Student: The target is a bacterial thymidylate kinase, with this sequence: MTVSELRQLYQQQAFKEAEILQDAILPGWIVEFRGQDGKLYEMTDTLGCPRYFGSVEEARQHVHLVADCPIQVEHLYRFFER

The starting binder is an antibody Fv: VH: QVQLVQSGAEVKKPGASVKVSCKASGYNFTSYPMHWVRQAPGQGLEWMGYIELVAGYTKYAQNFQDRVTMTRDTSISTAYMELSRLRSDDTAVYYCAREQEYDLESIGRDYWGQGTTVTVSS VL: DIVMSQSPSSLSASVGDRVTITCKSSQSIDNKYADFSYLAWYQQKPGKSPKLLIYWGSNLASGVPDRFSGSGSGTDFTLTISSLQPEDFATYYCQQYSGTVTFGQGTKLEIK

Predicted complex (target, then binder):
Amino acid sequence: MTVSELRQLYQQQAFKEAEILQDAILPGWIVEFRGQDGKLYEMTDTLGCPRYFGSVEEARQHVHLVADCPIQVEHLYRFFER
Amino acid sequence: QVQLVQSGAEVKKPGASVKVSCKASGYNFTSYPMHWVRQAPGQGLEWMGYIELVAGYTKYAQNFQDRVTMTRDTSISTAYMELSRLRSDDTAVYYCAREQEYDLESIGRDYWGQGTTVTVSS
Amino acid sequence: DIVMSQSPSSLSASVGDRVTITCKSSQSIDNKYADFSYLAWYQQKPGKSPKLLIYWGSNLASGVPDRFSGSGSGTDFTLTISSLQPEDFATYYCQQYSGTVTFGQGTKLEIK
Repeated sequence: MTVSELRQLYQQQAFKEAEILQDAILPGWIVEFRGQDGKLYEMTDTLGCPRYFGSVEEARQHVHLVADCPIQVEHLYRFFER
Repeated sequence: QVQLVQSGAEVKKPGASVKVSCKASGYNFTSYPMHWVRQAPGQGLEWMGYIELVAGYTKYAQNFQDRVTMTRDTSISTAYMELSRLRSDDTAVYYCAREQEYDLESIGRDYWGQGTTVTVSS
Repeated sequence: DIVMSQSPSSLSASVGDRVTITCKSSQSIDNKYADFSYLAWYQQKPGKSPKLLIYWGSNLASGVPDRFSGSGSGTDFTLTISSLQPEDFATYYCQQYSGTVTFGQGTKLEIK
């Protein structure tokens, strides 16, 4: 869903959280929202492909355009540290 | 001001390749995917595909999937479209176009390059 | 791929006329969650790049005069020019962008 689609969904239901995820294969960060309905909603471009951000800061700004909800940041390196 | 400036016209023989460039200015180059659209003489618009500029992934129209390569050089804010194994029906004007602005703070906008004429003839 | 069919292929009209152009998709291009469609309209004048007129089926693009309007949903869409002006002589394309991009074949509008 694009930012505008996600904003409309947020008007209808709160999101439990947003996740800013480092992609394991491609460079950049992607954004997902967890809805109160238990579903995951990915932030995409107009063709439904994941929108990539060059930094966590840019991704966070776009989360805030959609919703006021908790934000979790998942770094690929922190995953491998375990 | 947003501007997309394409490379100049090209004349090619059948079987050759062409690489068209699209240099962007006036905005953060990687913030929006770049689309490529062509138009044969007297014909309609035909979408060729796009490239997402942060990660570099591409999506091509089925008719071009085996002949087109889209790339970018973020250091010079330039997108490229290469079409191989040219044939006479590839004669067209080739456009780059910035993906529509996601409607966050403004009404939808589009930006197109000026077009690059590619002529394929023996 | 989603096929887009425009009608008519060409038409002639006088300045001040109300003009309608229709576009039909081979399957629904509505958004599942919100009340809009993945449908755009473009204007192209000879020798020029296309220009966006309408996005999301009915939203007017920046700087486009309000005599242009888009309507429809599902598979059936209409571009309307409420009072035709001399500068509206052009070819008009509908475009779907639901997953991939497909243009209609175009409608050439000639002003008498």

Where does it sit?

Tutor: Over the target's loop from Asp45 to Phe53, reaching Leu26 and the helices that carry Glu5 and Leu65. Numbering is sequential along each chain. Every structure and binding outcome here is computed, not measured.

Student: Good or bad for binding: serine in place of heavy Ala55?

Tutor: Good, by prediction. Both side chains rest against the target's Leu26 and Tyr52 from CDR-H2. Serine adds a hydroxyl with little bulk, though the unchanged contacts don't explain the gain. This becomes the current lead.

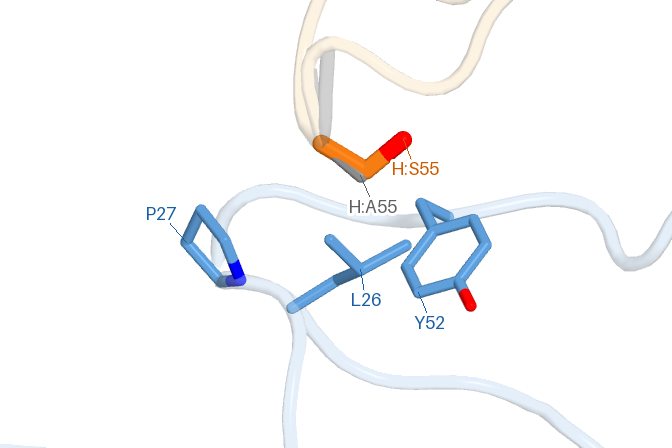
Serine (orange) in place of heavy Ala55 (gray), with target Leu26, Pro27 and Tyr52 in blue. Each close-up shows one of several predicted models, with close polar atoms joined by dashes; a bond that most other predictions lack is treated as absent in the text.

Student: Say what leucine in place of heavy Ser31 does to the interaction.

Tutor: It is predicted to loosen it greatly. This CDR-H1 serine only grazes the target's Arg51 and Glu58. Leucine yields no reliable pose; a larger, greasy group may suit that charged edge poorly.

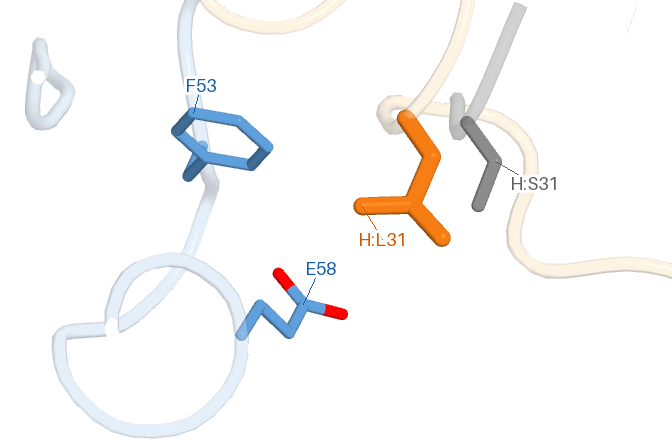
Leucine in place of heavy Ser31, with target Phe53 and Glu58.

Student: Can I order phenylalanine in place of heavy Leu104 without worrying about losing binding?

Tutor: No, predicted binding drops. The CDR-H3 leucine lies against the target's Leu65. A rigid ring may fit less well, but its placement is uncertain. Leucine stays.

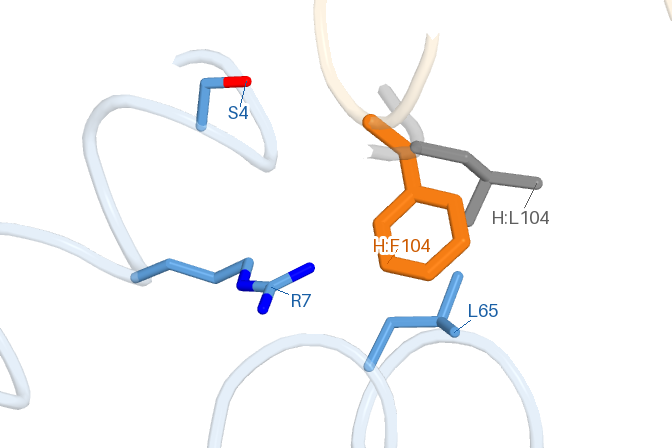
Phenylalanine in place of heavy Leu104, with target Ser4, Arg7 and Leu65.

Student: Is asparagine in place of light Tyr97 good or bad?

Tutor: Bad, in the model. The CDR-L3 tyrosine just brushes the target's Thr46 and Leu47, and the variant can't be placed with confidence, so the cause is unclear.

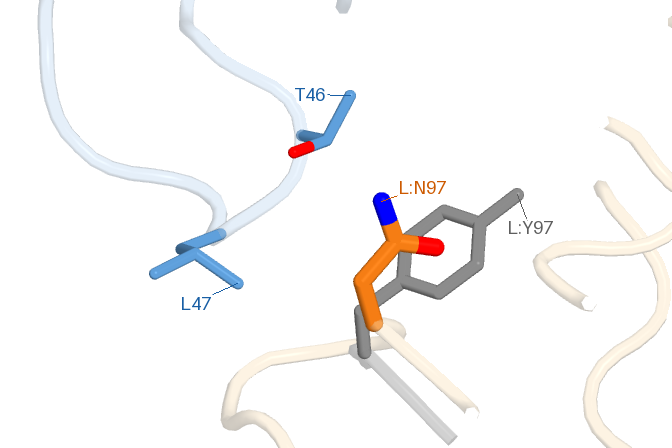
Asparagine in place of light Tyr97, with target Thr46 and Leu47.

Student: What do tryptophan in place of heavy Val54 and threonine in place of heavy Glu99 do together?

Tutor: They sharply loosen the modelled interaction. Val54 in CDR-H2 meets the target's Tyr52 and Phe53, while Glu99 in CDR-H3 hydrogen-bonds to target Thr46, near the like-charged Asp45. Crowding or lost bonds could be responsible, but no dependable pose emerges and neither change is isolated.

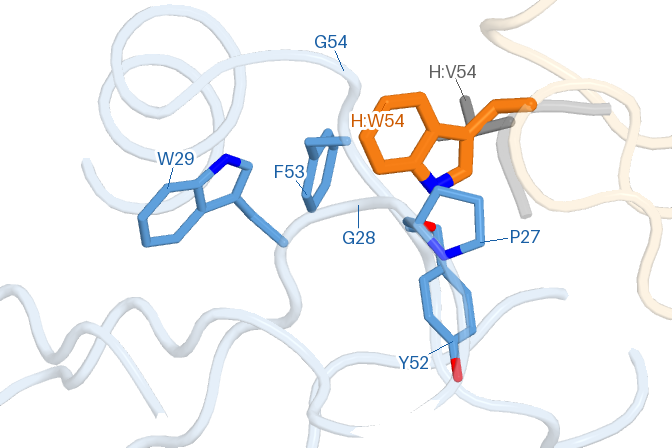
Tryptophan in place of heavy Val54, laid onto the earlier pose, with target Tyr52 and Phe53.

Student: Can I safely order serine in place of light Gly99?

Tutor: No, binding is expected to fall steeply. This CDR-L3 glycine skims the target's Leu47. The variant's pose is uncertain, but perhaps the loop needs glycine's backbone freedom or lacks room for a side chain.

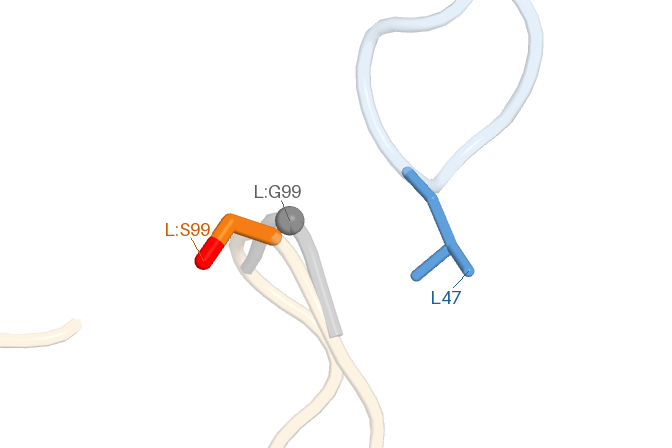
Serine in place of light Gly99, with target Leu47.

Student: Good or bad: threonine in place of heavy Ser31, with asparagine in place of heavy Tyr50?

Tutor: Bad, as computed. Threonine grazes the target much as serine does. In CDR-H2, asparagine keeps the hydrogen bond to target Asp45 but loses the ring's packing against Asp45, Leu47 and Cys49. Heavy Lys59 gains contact with target Leu47, while light Asn31 stops packing against target Glu5. The missing ring is a plausible cause, though this round can't separate the changes.

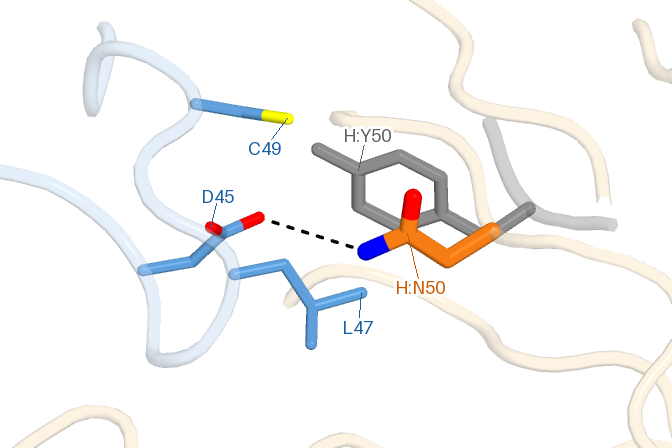
Asparagine in place of heavy Tyr50, with target Asp45, Leu47 and Cys49.

Student: Say what tyrosine in place of heavy Asp103 and tryptophan in place of light Gly99 do.

Tutor: They loosen the predicted interaction greatly, leaving no trustworthy pose. Asp103 in CDR-H3 lightly touches the target's Val3, Ser4 and Arg51, as Gly99 does Leu47. Either ring might crowd the site, and serine already fares badly at light 99.

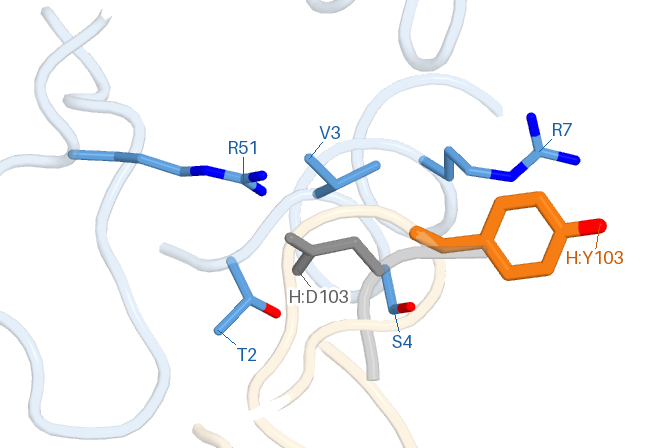
Tyrosine in place of heavy Asp103, laid onto the earlier pose, with target Val3, Ser4 and Arg51.

Student: Can I order glycine in place of heavy Leu104, with tyrosine in place of light Phe36, without losing binding?

Tutor: Yes, predicted binding improves greatly, making this the current lead. Heavy 104 trades packing against target Leu65 for a backbone hydrogen bond to Arg51. Light 36, in CDR-L1, leaves target Glu5 and just brushes Ser4.

The pose shifts, too. Heavy Val54 reaches target Gly54, and heavy Lys59 and Glu101 hydrogen-bond to the target's Leu47 backbone and His62, respectively. Heavy Glu99 escapes the like charge of target Asp45 but loses its bond to the Thr46 backbone, and heavy Tyr50 stops packing against Asp45. Neither change can take sole credit.

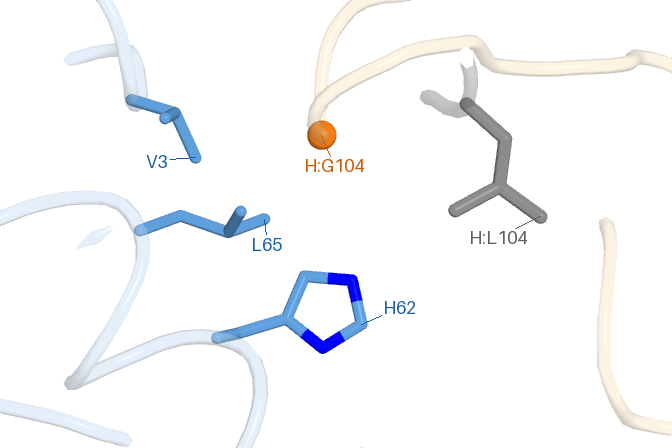
Glycine in place of heavy Leu104, the old binder laid onto the new pose, with target Val3, His62 and Leu65.

Student: Good or bad: valine in place of heavy Glu52?

Tutor: Neither, by prediction. Both CDR-H2 side chains lean on the target's Tyr52, so the charge seems dispensable. Heavy Tyr57 gains packing against target Pro50 and Tyr52 without clear benefit, and the current lead stands.

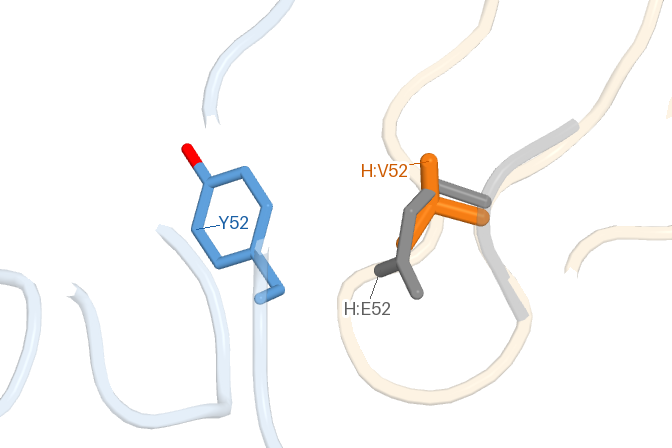
Valine in place of heavy Glu52, with target Tyr52.

Student: What does serine in place of heavy Gly104 do to the interaction?

Tutor: It loosens it severely in the model. Glycine's backbone bond to target Arg51 goes, and serine finds no lasting contact. Heavy Glu101, Asp103 and Glu105 lose their hydrogen bonds to the target's His62, Arg7 and Ser4. Gains elsewhere, including a bond from light Asn31 to target Glu5, don't compensate. Glycine probably permits a loop shape that serine disfavors.

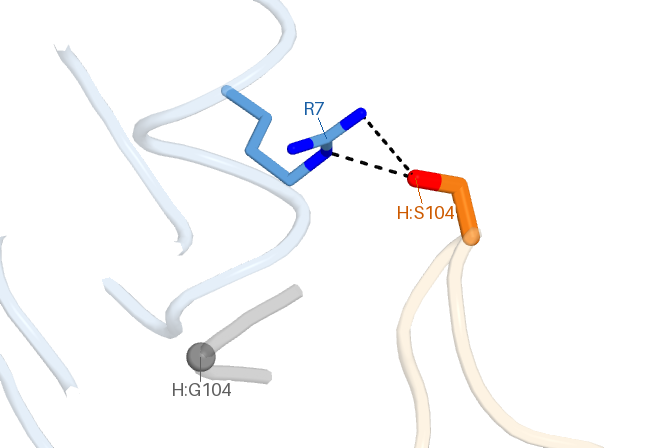
Serine in place of heavy Gly104, the old binder laid onto the new pose, with target Arg7.

Student: Can I order asparagine in place of heavy Glu52 without worry?

Tutor: Yes, binding is expected to improve, and this becomes the current lead. Contact with target Tyr52 persists, and heavy Tyr57 gains packing against target Pro50 and Tyr52. Valine brings those same contacts, so they don't explain the advantage. A short, neutral, polar group may suit this spot better.

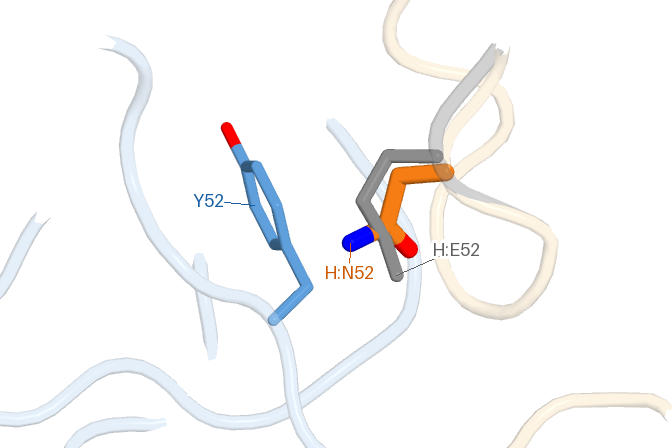
Asparagine in place of heavy Glu52, with target Tyr52.

Student: Good or bad: tryptophan in place of heavy Ser55?

Tutor: Very bad, as predicted. It retains the target's Leu26 and Tyr52 and adds Pro27, but heavy Tyr57 loses target Leu26 and Pro50. The large ring seems to gain contact at its neighbor's expense.

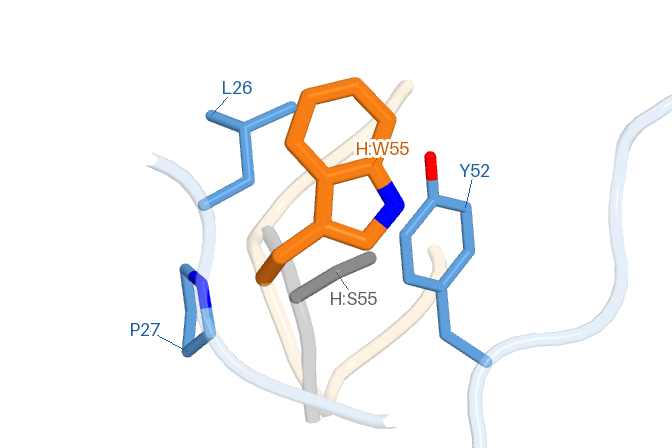
Tryptophan in place of heavy Ser55, with target Leu26, Pro27 and Tyr52.

Student: Say what methionine in place of heavy Ser55 does.

Tutor: It greatly loosens the computed interaction. Methionine adds target Gly28 to serine's contacts, and heavy Glu105 bonds to the backbone of target Val3, yet heavy Tyr57 suffers the same losses. Even flexible bulk appears unwelcome, so serine stays.

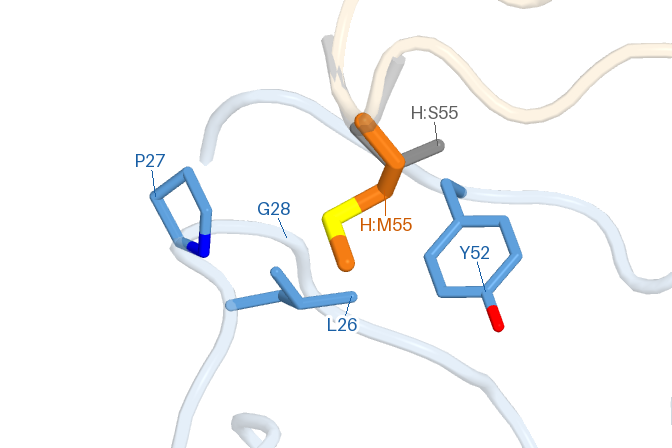
Methionine in place of heavy Ser55, with target Leu26, Gly28 and Tyr52.

Student: Can I order leucine in place of light Tyr97 without losing binding?

Tutor: Yes, predicted binding holds steady, though the current lead keeps tyrosine. Both residues hydrogen-bond to target Thr46 through their own backbone, which needs no ring. Leucine also nestles against Thr46, and heavy Glu105 bonds to the backbone of target Val3, for no clear gain.

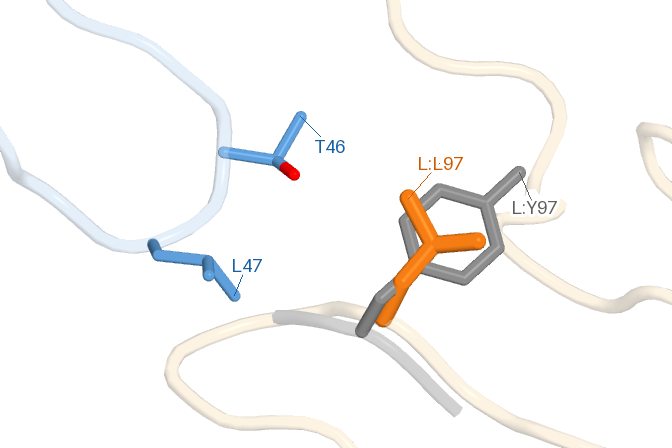
Leucine in place of light Tyr97, with target Thr46 and Leu47.

Student: Which design ranks best overall?

Tutor: The one carrying heavy Asn52, Ser55 and Gly104 with light Tyr36. It is predicted to bind far better than the start, with a confidently modelled interface: VH: QVQLVQSGAEVKKPGASVKVSCKASGYNFTSYPMHWVRQAPGQGLEWMGYINLVSGYTKYAQNFQDRVTMTRDTSISTAYMELSRLRSDDTAVYYCAREQEYDGESIGRDYWGQGTTVTVSS VL: DIVMSQSPSSLSASVGDRVTITCKSSQSIDNKYADYSYLAWYQQKPGKSPKLLIYWGSNLASGVPDRFSGSGSGTDFTLTISSLQPEDFATYYCQQYSGTVTFGQGTKLEIK

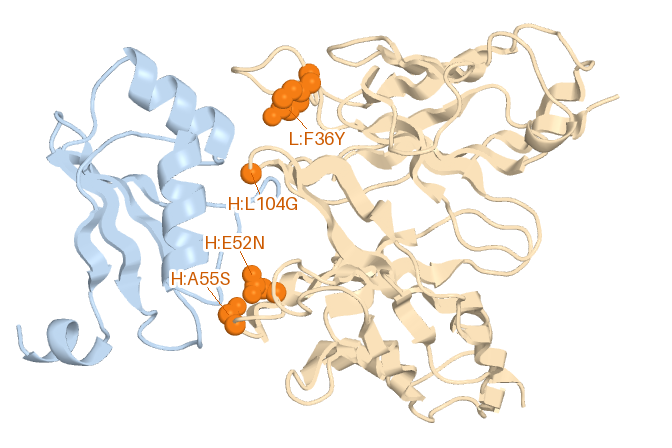
The final complex, target pale blue and binder pale orange, with side chains that differ from the start as orange spheres.

Student: What does this target want from a binder?

Tutor: The predictions favor aromatic and nonpolar cover for the target's loop from Leu47 to Gly54, supplied by heavy Trp47, Tyr50, Val54 and Tyr57 and light Val101. Beside target Tyr52, they prefer small, neutral, polar residues at heavy 52 and 55.

Polar contacts surround that packing. Heavy Tyr50 bonds to target Asp45, heavy Lys59 to the backbone of target Leu47, and the backbones of light 97 and 99 to target Thr46. In CDR-H3, acidic Glu101 pairs with the target's Arg51 and His62, while the Asp103 backbone, Gly104 backbone and Glu105 engage its Arg7, Arg51 and Ser4.

The predictions also favor keeping glycine at heavy 104 and light 99, and avoiding bulk at heavy 55, leucine at heavy 31 and asparagine at light 97.